Side-chain changes in a minibinder against TRIM7

The starting design is a 64-residue minibinder that lays two helices and their connecting loop against the B30.2/SPRY domain of the human E3 ubiquitin-protein ligase TRIM7.

Target sequence: MLKKFKEDLRGELEKEEKVELTLDPDTANPRLILSLDLKGVRLGERAQDLPNHPCRFDTNTRVLASCGFSSGRHHWEVEVGSKDGWAFGVARESVRRKGLTPFTPEEGVWALQLNGGQYWAVTSPERSPLSCGHLSRVRVALDLEVGAVSFYAVEDMRHLYTFRVNFQERVFPLFSVCSTGTYLRIWP

Starting binder sequence: QKEGMTPEEAARKKIFDKIDLKAYPQLEQYAMSNPGASRKELEELQKRTEKILEKIRKILLPNQ

Computed backbone of the complex, before any changes:
């Protein structure tokens, strides 16, 4: 009885401490359009006139979430567009913001993408094709205690891919859209 | 007297803006598709793209 009560209380406190995951407009490439609730991203029809920011991606069409993580276990879900041209996962805090940079784990990016009509894990020197059906929503599970980023199809919780990573710094959820007619959204 | 763009200047700027918008998402798509491309190769691709955009800009917006 007392043990169950303590476990229930811990669950409520963790729930109360959770920060709603939102996109950071200061990091967003000027061609990206963020929704008003800062949960959706799509490619705009023109570059926005945004102030320079040290953390803004100026070439790559990428954006980070506002909250990063340096310890513990975290998860979020991403609703994904059915059309080609998106990627999402995590990036190290020091990921390069300026200029066109590689989209690889060596550059501090660990992600899934829909590119060329195929789902891939963003591995290097070659991408790793995923053997899965149509994806609508994907769970990202970040485990900084064991050094892993895992992806699951939410429909049936099928495992899609796991990166094993020795994280050396804080990591942020990462999102990219490079084609019109598709999107990513932090669910719900 | 000189208060804004003429309709022709506005139309040409609109065309340039569309070209500029497409260029940078295409650079990102290249990075997504080519994991073996080095940082140096991507920097050269970006520089070439920006030179082409500047040439197009001068054609479309000569009164810069």
């Amino acid at each position: 009885m007392l043990k169950k009560f303590k476990e229930d209380l811990r669950g409520e406190l963790e729930k109360e401490e959770k920060v709603e995951l939102t996109l950071d407009p200061d990091t967003a490439n000027p061609r990206l359009i963020l929704s008003l609730d800062l949960k959706g991203v799509r490619l705009g029809e023109r570059a926005q006139d945004l102030p320079n920011h040290p953390c803004r991606f100026d070439t790559n069409t990428r954006v980070l979430a506002s909250c990063g993580f340096s310890s513990g276990r975290h998860h979020w879900e991403v609703e994904v567009g059915s059309k080609d041209g998106w990627a999402f996962g995590v990036a190290r805090e020091s990921v390069r913001r300026k200029g066109l940079t590689p989209f690889t784990p060596e550059e501090g990016v660990w992600a899934l993408q829909l590119n060329g009509g195929q789902y891939w894990a963003v591995t290097s020197p070659e991408r790793s094709p995923l053997s899965c059906g149509h994806l609508s929503r994907v769970r990202v599970a970040l485990d900084l205690e064991v050094g892993a980023v895992s992806f699951y199809a939410v429909e049936d919780m099928r495992h899609l891919y796991t990166f094993r990573v020795n994280f050396q710094e804080r990591v942020f959820p990462l999102f990219s859209v490079c084609s019109t007619g598709t999107y990513l959204r932090i669910w719900p | 007297q000189k208060e804004g763009m003429t309709p022709e200047e506005a139309a040409r700027k609109k065309i340039f803006d569309k070209i500029d918008l497409k260029a940078y998402p295409q650079l990102e798509q290249y990075a997504m598709s080519n994991p073996g491309a080095s940082r140096k190769e991507l920097e050269e691709l970006q520089k070439r793209t920006e030179k082409i955009l500047e040439k197009i800009r001068k054609i479309l917006l000569p009164n810069q």

The binder's first helix runs from target Arg31 past Arg62 and Cys178 to Phe103 and Asn115. Its second helix rests on the target loop spanning Arg96 to Pro102. All structures and binding effects here are model predictions, and experiments might show otherwise.

The first candidate changes binder Gln29 to Arg and Arg39 to Asp. Gln29 rests on target Cys178, while Arg39 pairs with target Glu107, touches Pro102 and lies near the similarly charged Arg96. The result is a comparable predicted binder, so the start remains the running best. Arg29 gains a salt bridge to target Asp84. Asp39 pairs with target Arg96 but now faces Glu107, apparently trading one charge conflict for another.

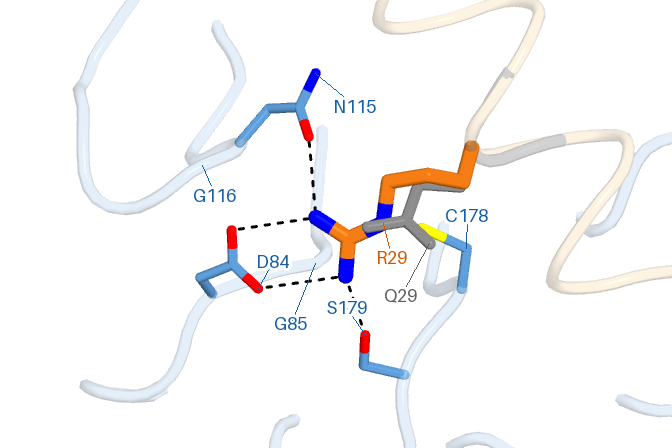
Binder Gln29 to Arg near target Asp84, Asn115 and Cys178, with the old side chain gray, the new one orange and target residues blue. These views use one predicted model apiece and draw its polar contacts as dashes; a bond that most other predictions lack is treated as absent in the text.

The next candidate combines Gln29 to Arg with Leu27 to Met, replacing contacts with target Cys178 and Leu100, respectively. It is a better predicted binder and becomes the running best. Met27 stays against Leu100, and Arg29 keeps Cys178 while adding the Asp84 salt bridge and a hydrogen bond to target Asn115. Either charge pairing or the fit of the flexible methionine could be responsible.

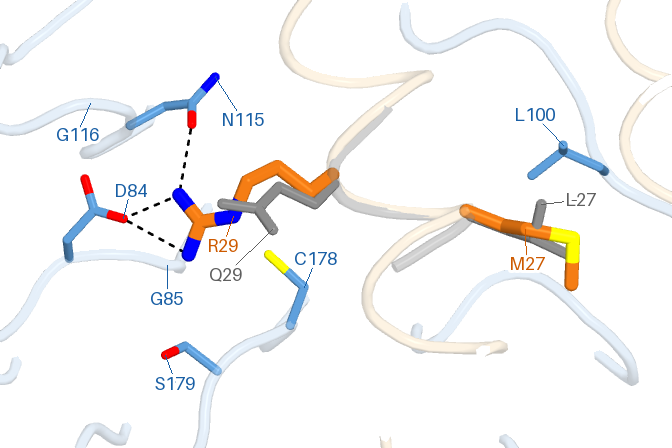
Binder Gln29 to Arg and Leu27 to Met, with target Asp84, Leu100 and Asn115.

Leu21 to His, Tyr24 to Glu, Glu28 to Gln and Arg39 to Asp come together. Binder Leu21 and Tyr24 both lean on target Arg31, while Glu28 and Arg39 form salt bridges with target Arg62 and Glu107. This is a far poorer predicted binder and is dropped. Gln28 loses the Arg62 bridge and hydrogen bonds to target Asn60 and Ser176. Glu24 pairs with Arg31, but binder Asp20 loses that pairing. The disturbed polar network may explain the decline, though no single change can be blamed.

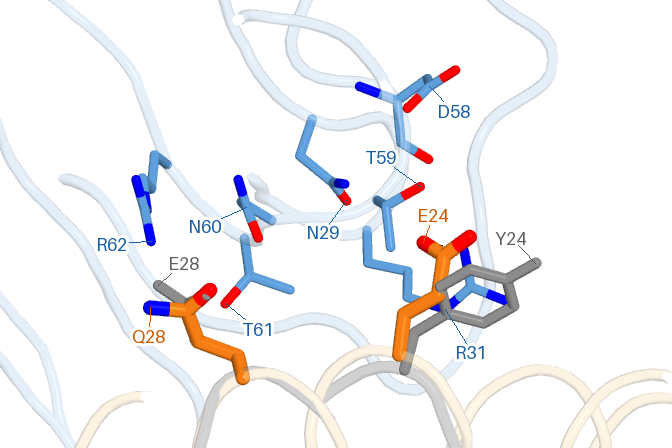
Binder Glu28 to Gln and Tyr24 to Glu, with target Arg31, Asn60 and Arg62.

Another candidate makes Arg29 to Ser, Ala31 to Phe, Ala37 to Arg and Leu45 to Tyr. In the running best, Arg29 pairs with target Asp84, the Ala31 backbone bonds to target Arg127, Ala37 grazes target Pro102, and Leu45 meets target Leu100. A much poorer predicted binder results, and it is set aside. It cannot be placed reliably on the target, so its contacts are unknown. Crowding by the aromatic rings and loss of the salt bridge are plausible causes.

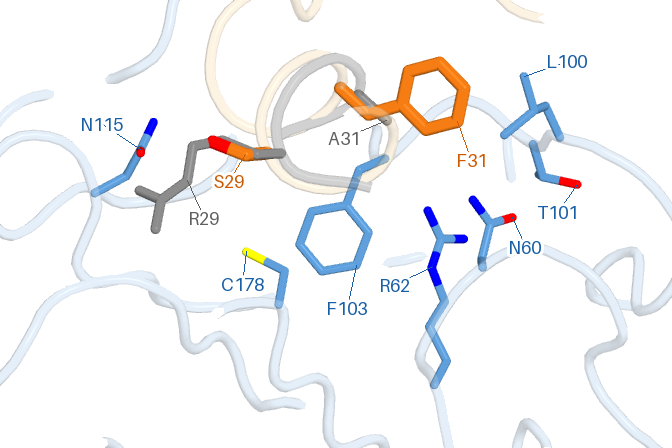
Binder Ala31 to Phe and Arg29 to Ser, with target Arg62, Leu100 and Asn115.

Next come Leu21 to Thr and Ala31 to Thr in the first helix. Leu21 lies against target Arg31 and Leu43 through Glu45, and Ala31 offers its backbone bond to target Arg127. The pair gives a better predicted binder and is carried forward. Thr21 sits against target Glu45 and Arg46. Thr31 keeps the backbone bond, hydrogen-bonds to target Arg62 and touches Leu100. Threonine's hydroxyl and methyl groups seem suited to this partly polar, partly hydrophobic spot, although neither change is tested alone.

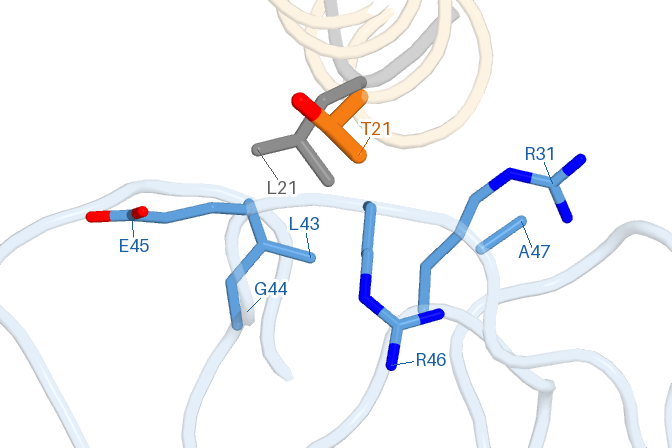
Binder Leu21 to Thr, with target Arg31, Leu43, Glu45 and Arg46.

In the second helix, Arg39 to Asp is tried with Lys51 to Ala. Arg39 pairs with target Glu107 close to target Arg92 and Arg96, and Lys51 has no lasting contact. The candidate is neither a better nor a poorer predicted binder, and the running best stands. Asp39 again attracts Arg96 and repels Glu107, effects that may cancel, while Ala51 stays clear of the target.

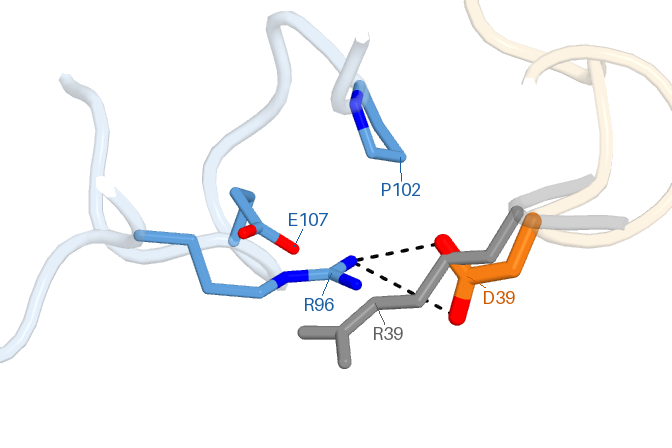
Binder Arg39 to Asp, with target Arg96, Pro102 and Glu107.

The following candidate repeats Arg39 to Asp and Lys51 to Ala and adds Pro25 to Ala and Gln26 to Ala. Pro25 touches target Leu43 and Cys178, whereas Gln26 has no regular partner. This slightly better predicted binder becomes the running best. Ala25 keeps only Cys178, and binder Thr21 now reaches target Leu43 and bonds to the backbone of target Arg46. Comparison with the previous candidate points to the two added alanines, perhaps because alanine supports a helix better than proline does.

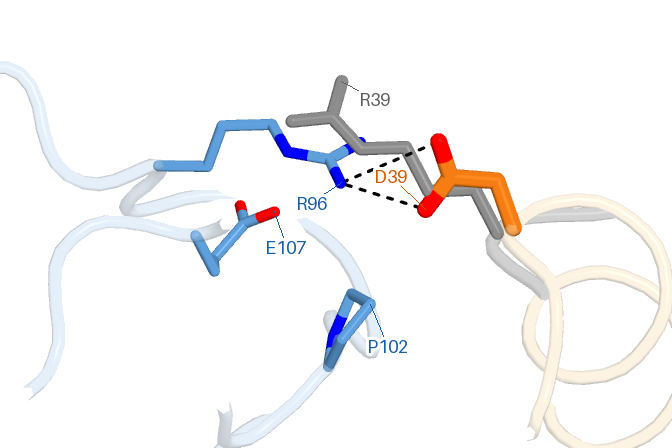
Binder Arg39 to Asp beside target Arg96 and Glu107.

Asp20 to Glu, Thr21 to Leu, Thr31 to Ser and Met32 to Trp follow. The first three residues bond to target Arg31, the Arg46 backbone and Arg62, respectively, and Met32 nestles among target Trp86, Phe103, Gln113 and Cys178. As a predicted binder the candidate is about equal, and it is not kept. Glu20 and Ser31 preserve the bonds to those arginine side chains, and Trp32 spreads onto target Gly85, Ala87, Asn115 and Ser176. The pocket appears to accept a large ring, but more contact brings no net gain here.

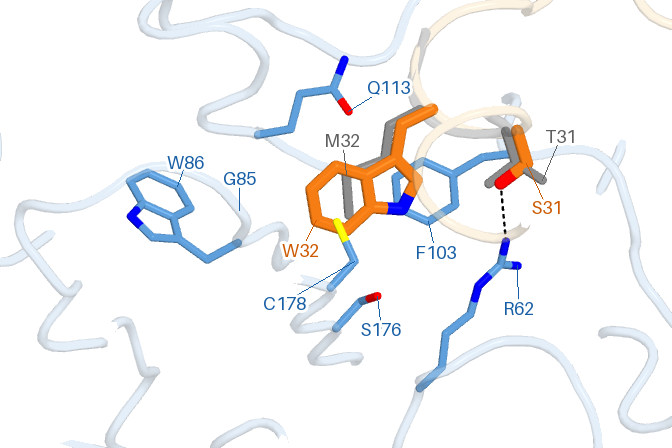
Binder Met32 to Trp and Thr31 to Ser, with target Arg62, Trp86 and Phe103.

The next pair is Ala25 to Leu and Met32 to Glu. Both old residues touch target Cys178, Met32 from within its pocket. This makes a slightly poorer predicted binder, so the running best holds. Leu25 reaches target Leu43. Glu32 hydrogen-bonds to target Ser176, but of its packing partners only Phe103 remains. Placing a charge in a partly hydrophobic pocket probably costs more than the new bonding returns.

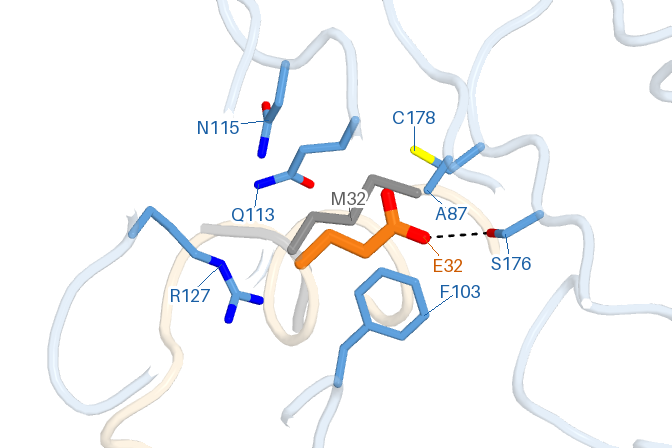
Binder Met32 to Glu, with target Phe103, Gln113 and Ser176.

Asp20 to Gly and Tyr24 to Gln alter the binder where Asp20 pairs with target Arg31 and Tyr24 lies on target Arg31 and Thr59. The outcome is a similar predicted binder, and neither change is retained. Gly20 gives up the salt bridge, while Gln24 keeps the tyrosine's partners and hydrogen-bonds to target Asn29 and the Asp58 backbone. These bonds may compensate, or the bridge may contribute little.

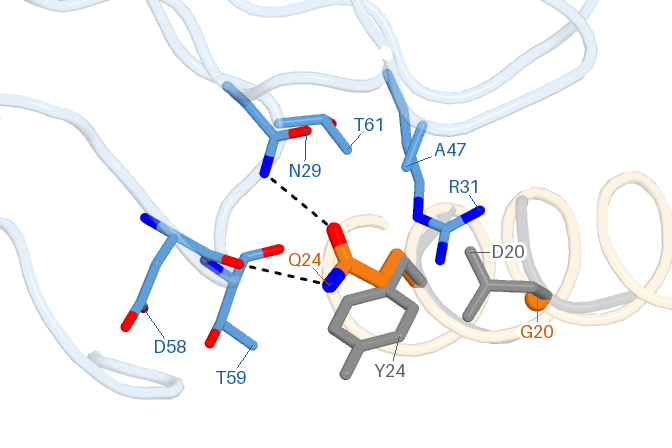
Binder Tyr24 to Gln and Asp20 to Gly, with target Asn29, Arg31, Asp58 and Thr59.

A further candidate carries Thr21 to Glu, Glu28 to Tyr, Met32 to His and Ser33 to Asn. Beforehand, Thr21 touches target Leu43 and Glu45, Glu28 pairs with target Arg62, Met32 fills its pocket, and Ser33 bonds to target Asn115. It is a far poorer predicted binder and is discarded. Glu21 hardly reaches the target, Tyr28 loses Arg62, and His32 loses target Trp86 and Cys178, though Asn33 keeps its bond. Weakening several sites at once is the likely cause.

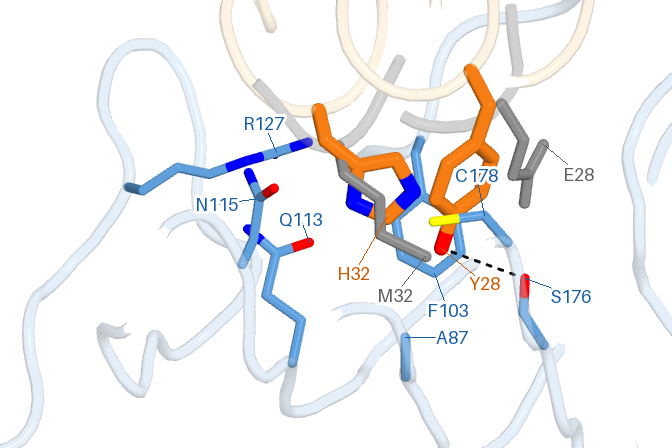
Binder Met32 to His and Glu28 to Tyr, with target Phe103, Gln113, Ser176 and Cys178.

Glu28 to Ser is then combined with Gln46 to Asn. Glu28 bonds to target Arg62 and Ser176, and Gln46 to target Thr59 and the Leu100 backbone. The candidate is an essentially unchanged predicted binder, leaving the running best in place. Ser28 hydrogen-bonds to target Thr61, and Asn46 merely touches Leu100. The Arg62 salt bridge therefore seems dispensable when a small polar residue finds other bonds. The contacts do not explain why shortening Gln46 is tolerated.

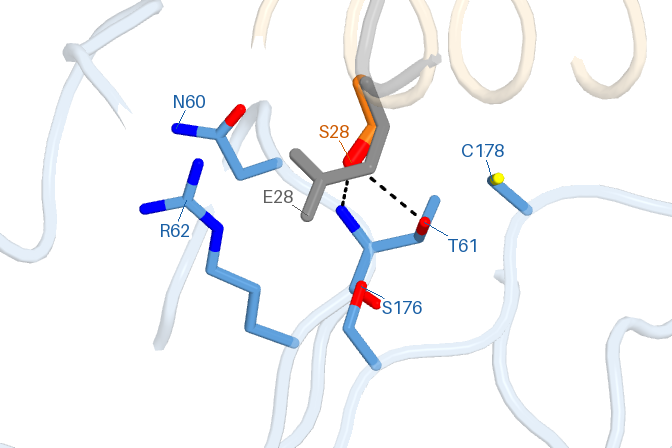
Binder Glu28 to Ser, with target Asn60, Thr61 and Arg62.

Met32 to Trp returns alongside Ser33 to Asn, Leu42 to Gln and Lys47 to Glu. Met32 and Ser33 engage the target's pocket and Asn115, Leu42 covers target Leu100 through Pro102, and Lys47 makes no consistent contact. This too is a comparable predicted binder and is not adopted. Trp32 again contacts more of the pocket, Asn33 and Gln42 keep their predecessors' partners, and Glu47 remains free, which may be why little shifts.

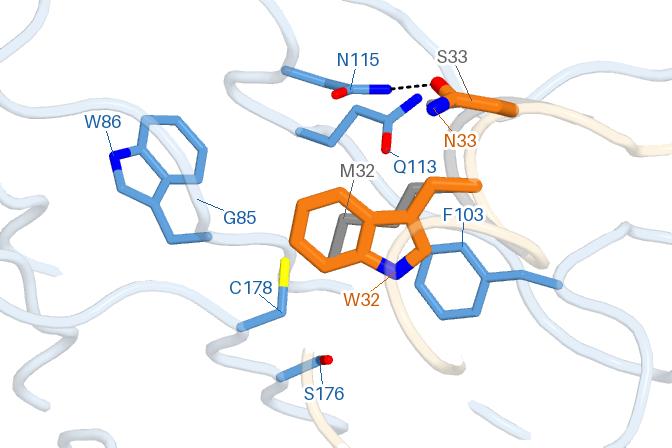
Binder Met32 to Trp and Ser33 to Asn, with target Trp86, Phe103 and Asn115.

Thr21 to Leu and Thr31 to Ser are also tried as a pair. Thr21 bonds to the backbone of target Arg46, and Thr31 meets target Arg62, Leu100 and Arg127. The two yield an equivalent predicted binder, and the running best stays. Leu21 exchanges its hydrogen bond for broader packing, while Ser31 loses Leu100 but still bonds to Arg62. This suggests that the hydroxyl at binder position 31 matters more than the choice between threonine and leucine at 21.

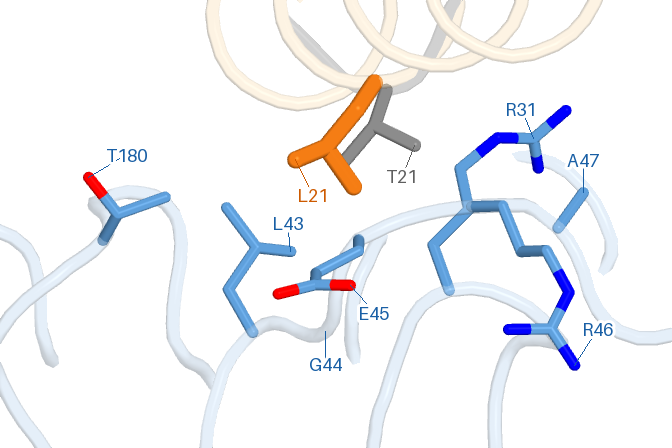
Binder Thr21 to Leu, with target Arg31, Leu43, Glu45 and Arg46.

The overall best design is the seventh candidate, which carries Leu21 to Thr, Pro25 to Ala, Gln26 to Ala, Leu27 to Met, Gln29 to Arg, Ala31 to Thr, Arg39 to Asp and Lys51 to Ala. It is a far better predicted binder than the start, and its interface is modelled with confidence.

Final binder sequence: QKEGMTPEEAARKKIFDKIDTKAYAAMERYTMSNPGASDKELEELQKRTEAILEKIRKILLPNQ

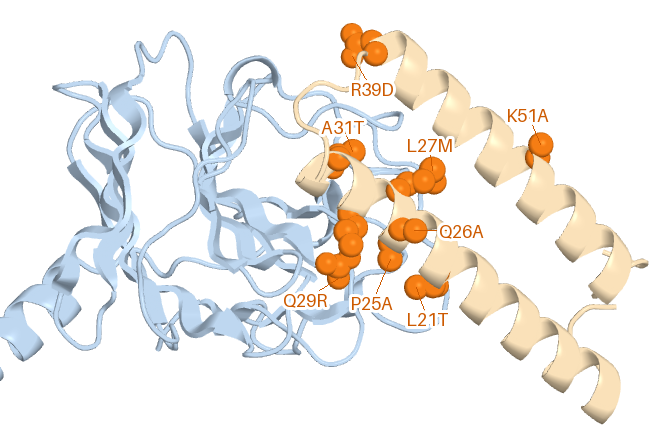
The final complex, with the target pale blue, the binder pale orange and side chains that differ from the start as orange spheres.

Against this target, the predictions favor an interface carried mainly by binder positions 27 to 33. They favor a small hydroxyl-bearing residue at 31 for target Arg62, methionine or tryptophan at 32 for the pocket at target Trp86 and Phe103, and arginine at 29 facing target Asp84 together with methionine at 27 on target Leu100. Binder position 28 accepts glutamate or serine, 21 accepts threonine or leucine, and alanines at 25 and 26 appear mildly helpful.

Binder positions 42, 45 and 46 cover the target loop around Leu100, with some latitude at 42 and 46, and neither charge is clearly preferred at 39. The predictions disfavor a negative charge at 32, combinations that strip contacts from 21 and 28 together, and bulky rings at 31 and 45 accompanied by loss of Arg29. Each of these cautions rests on changes made in groups.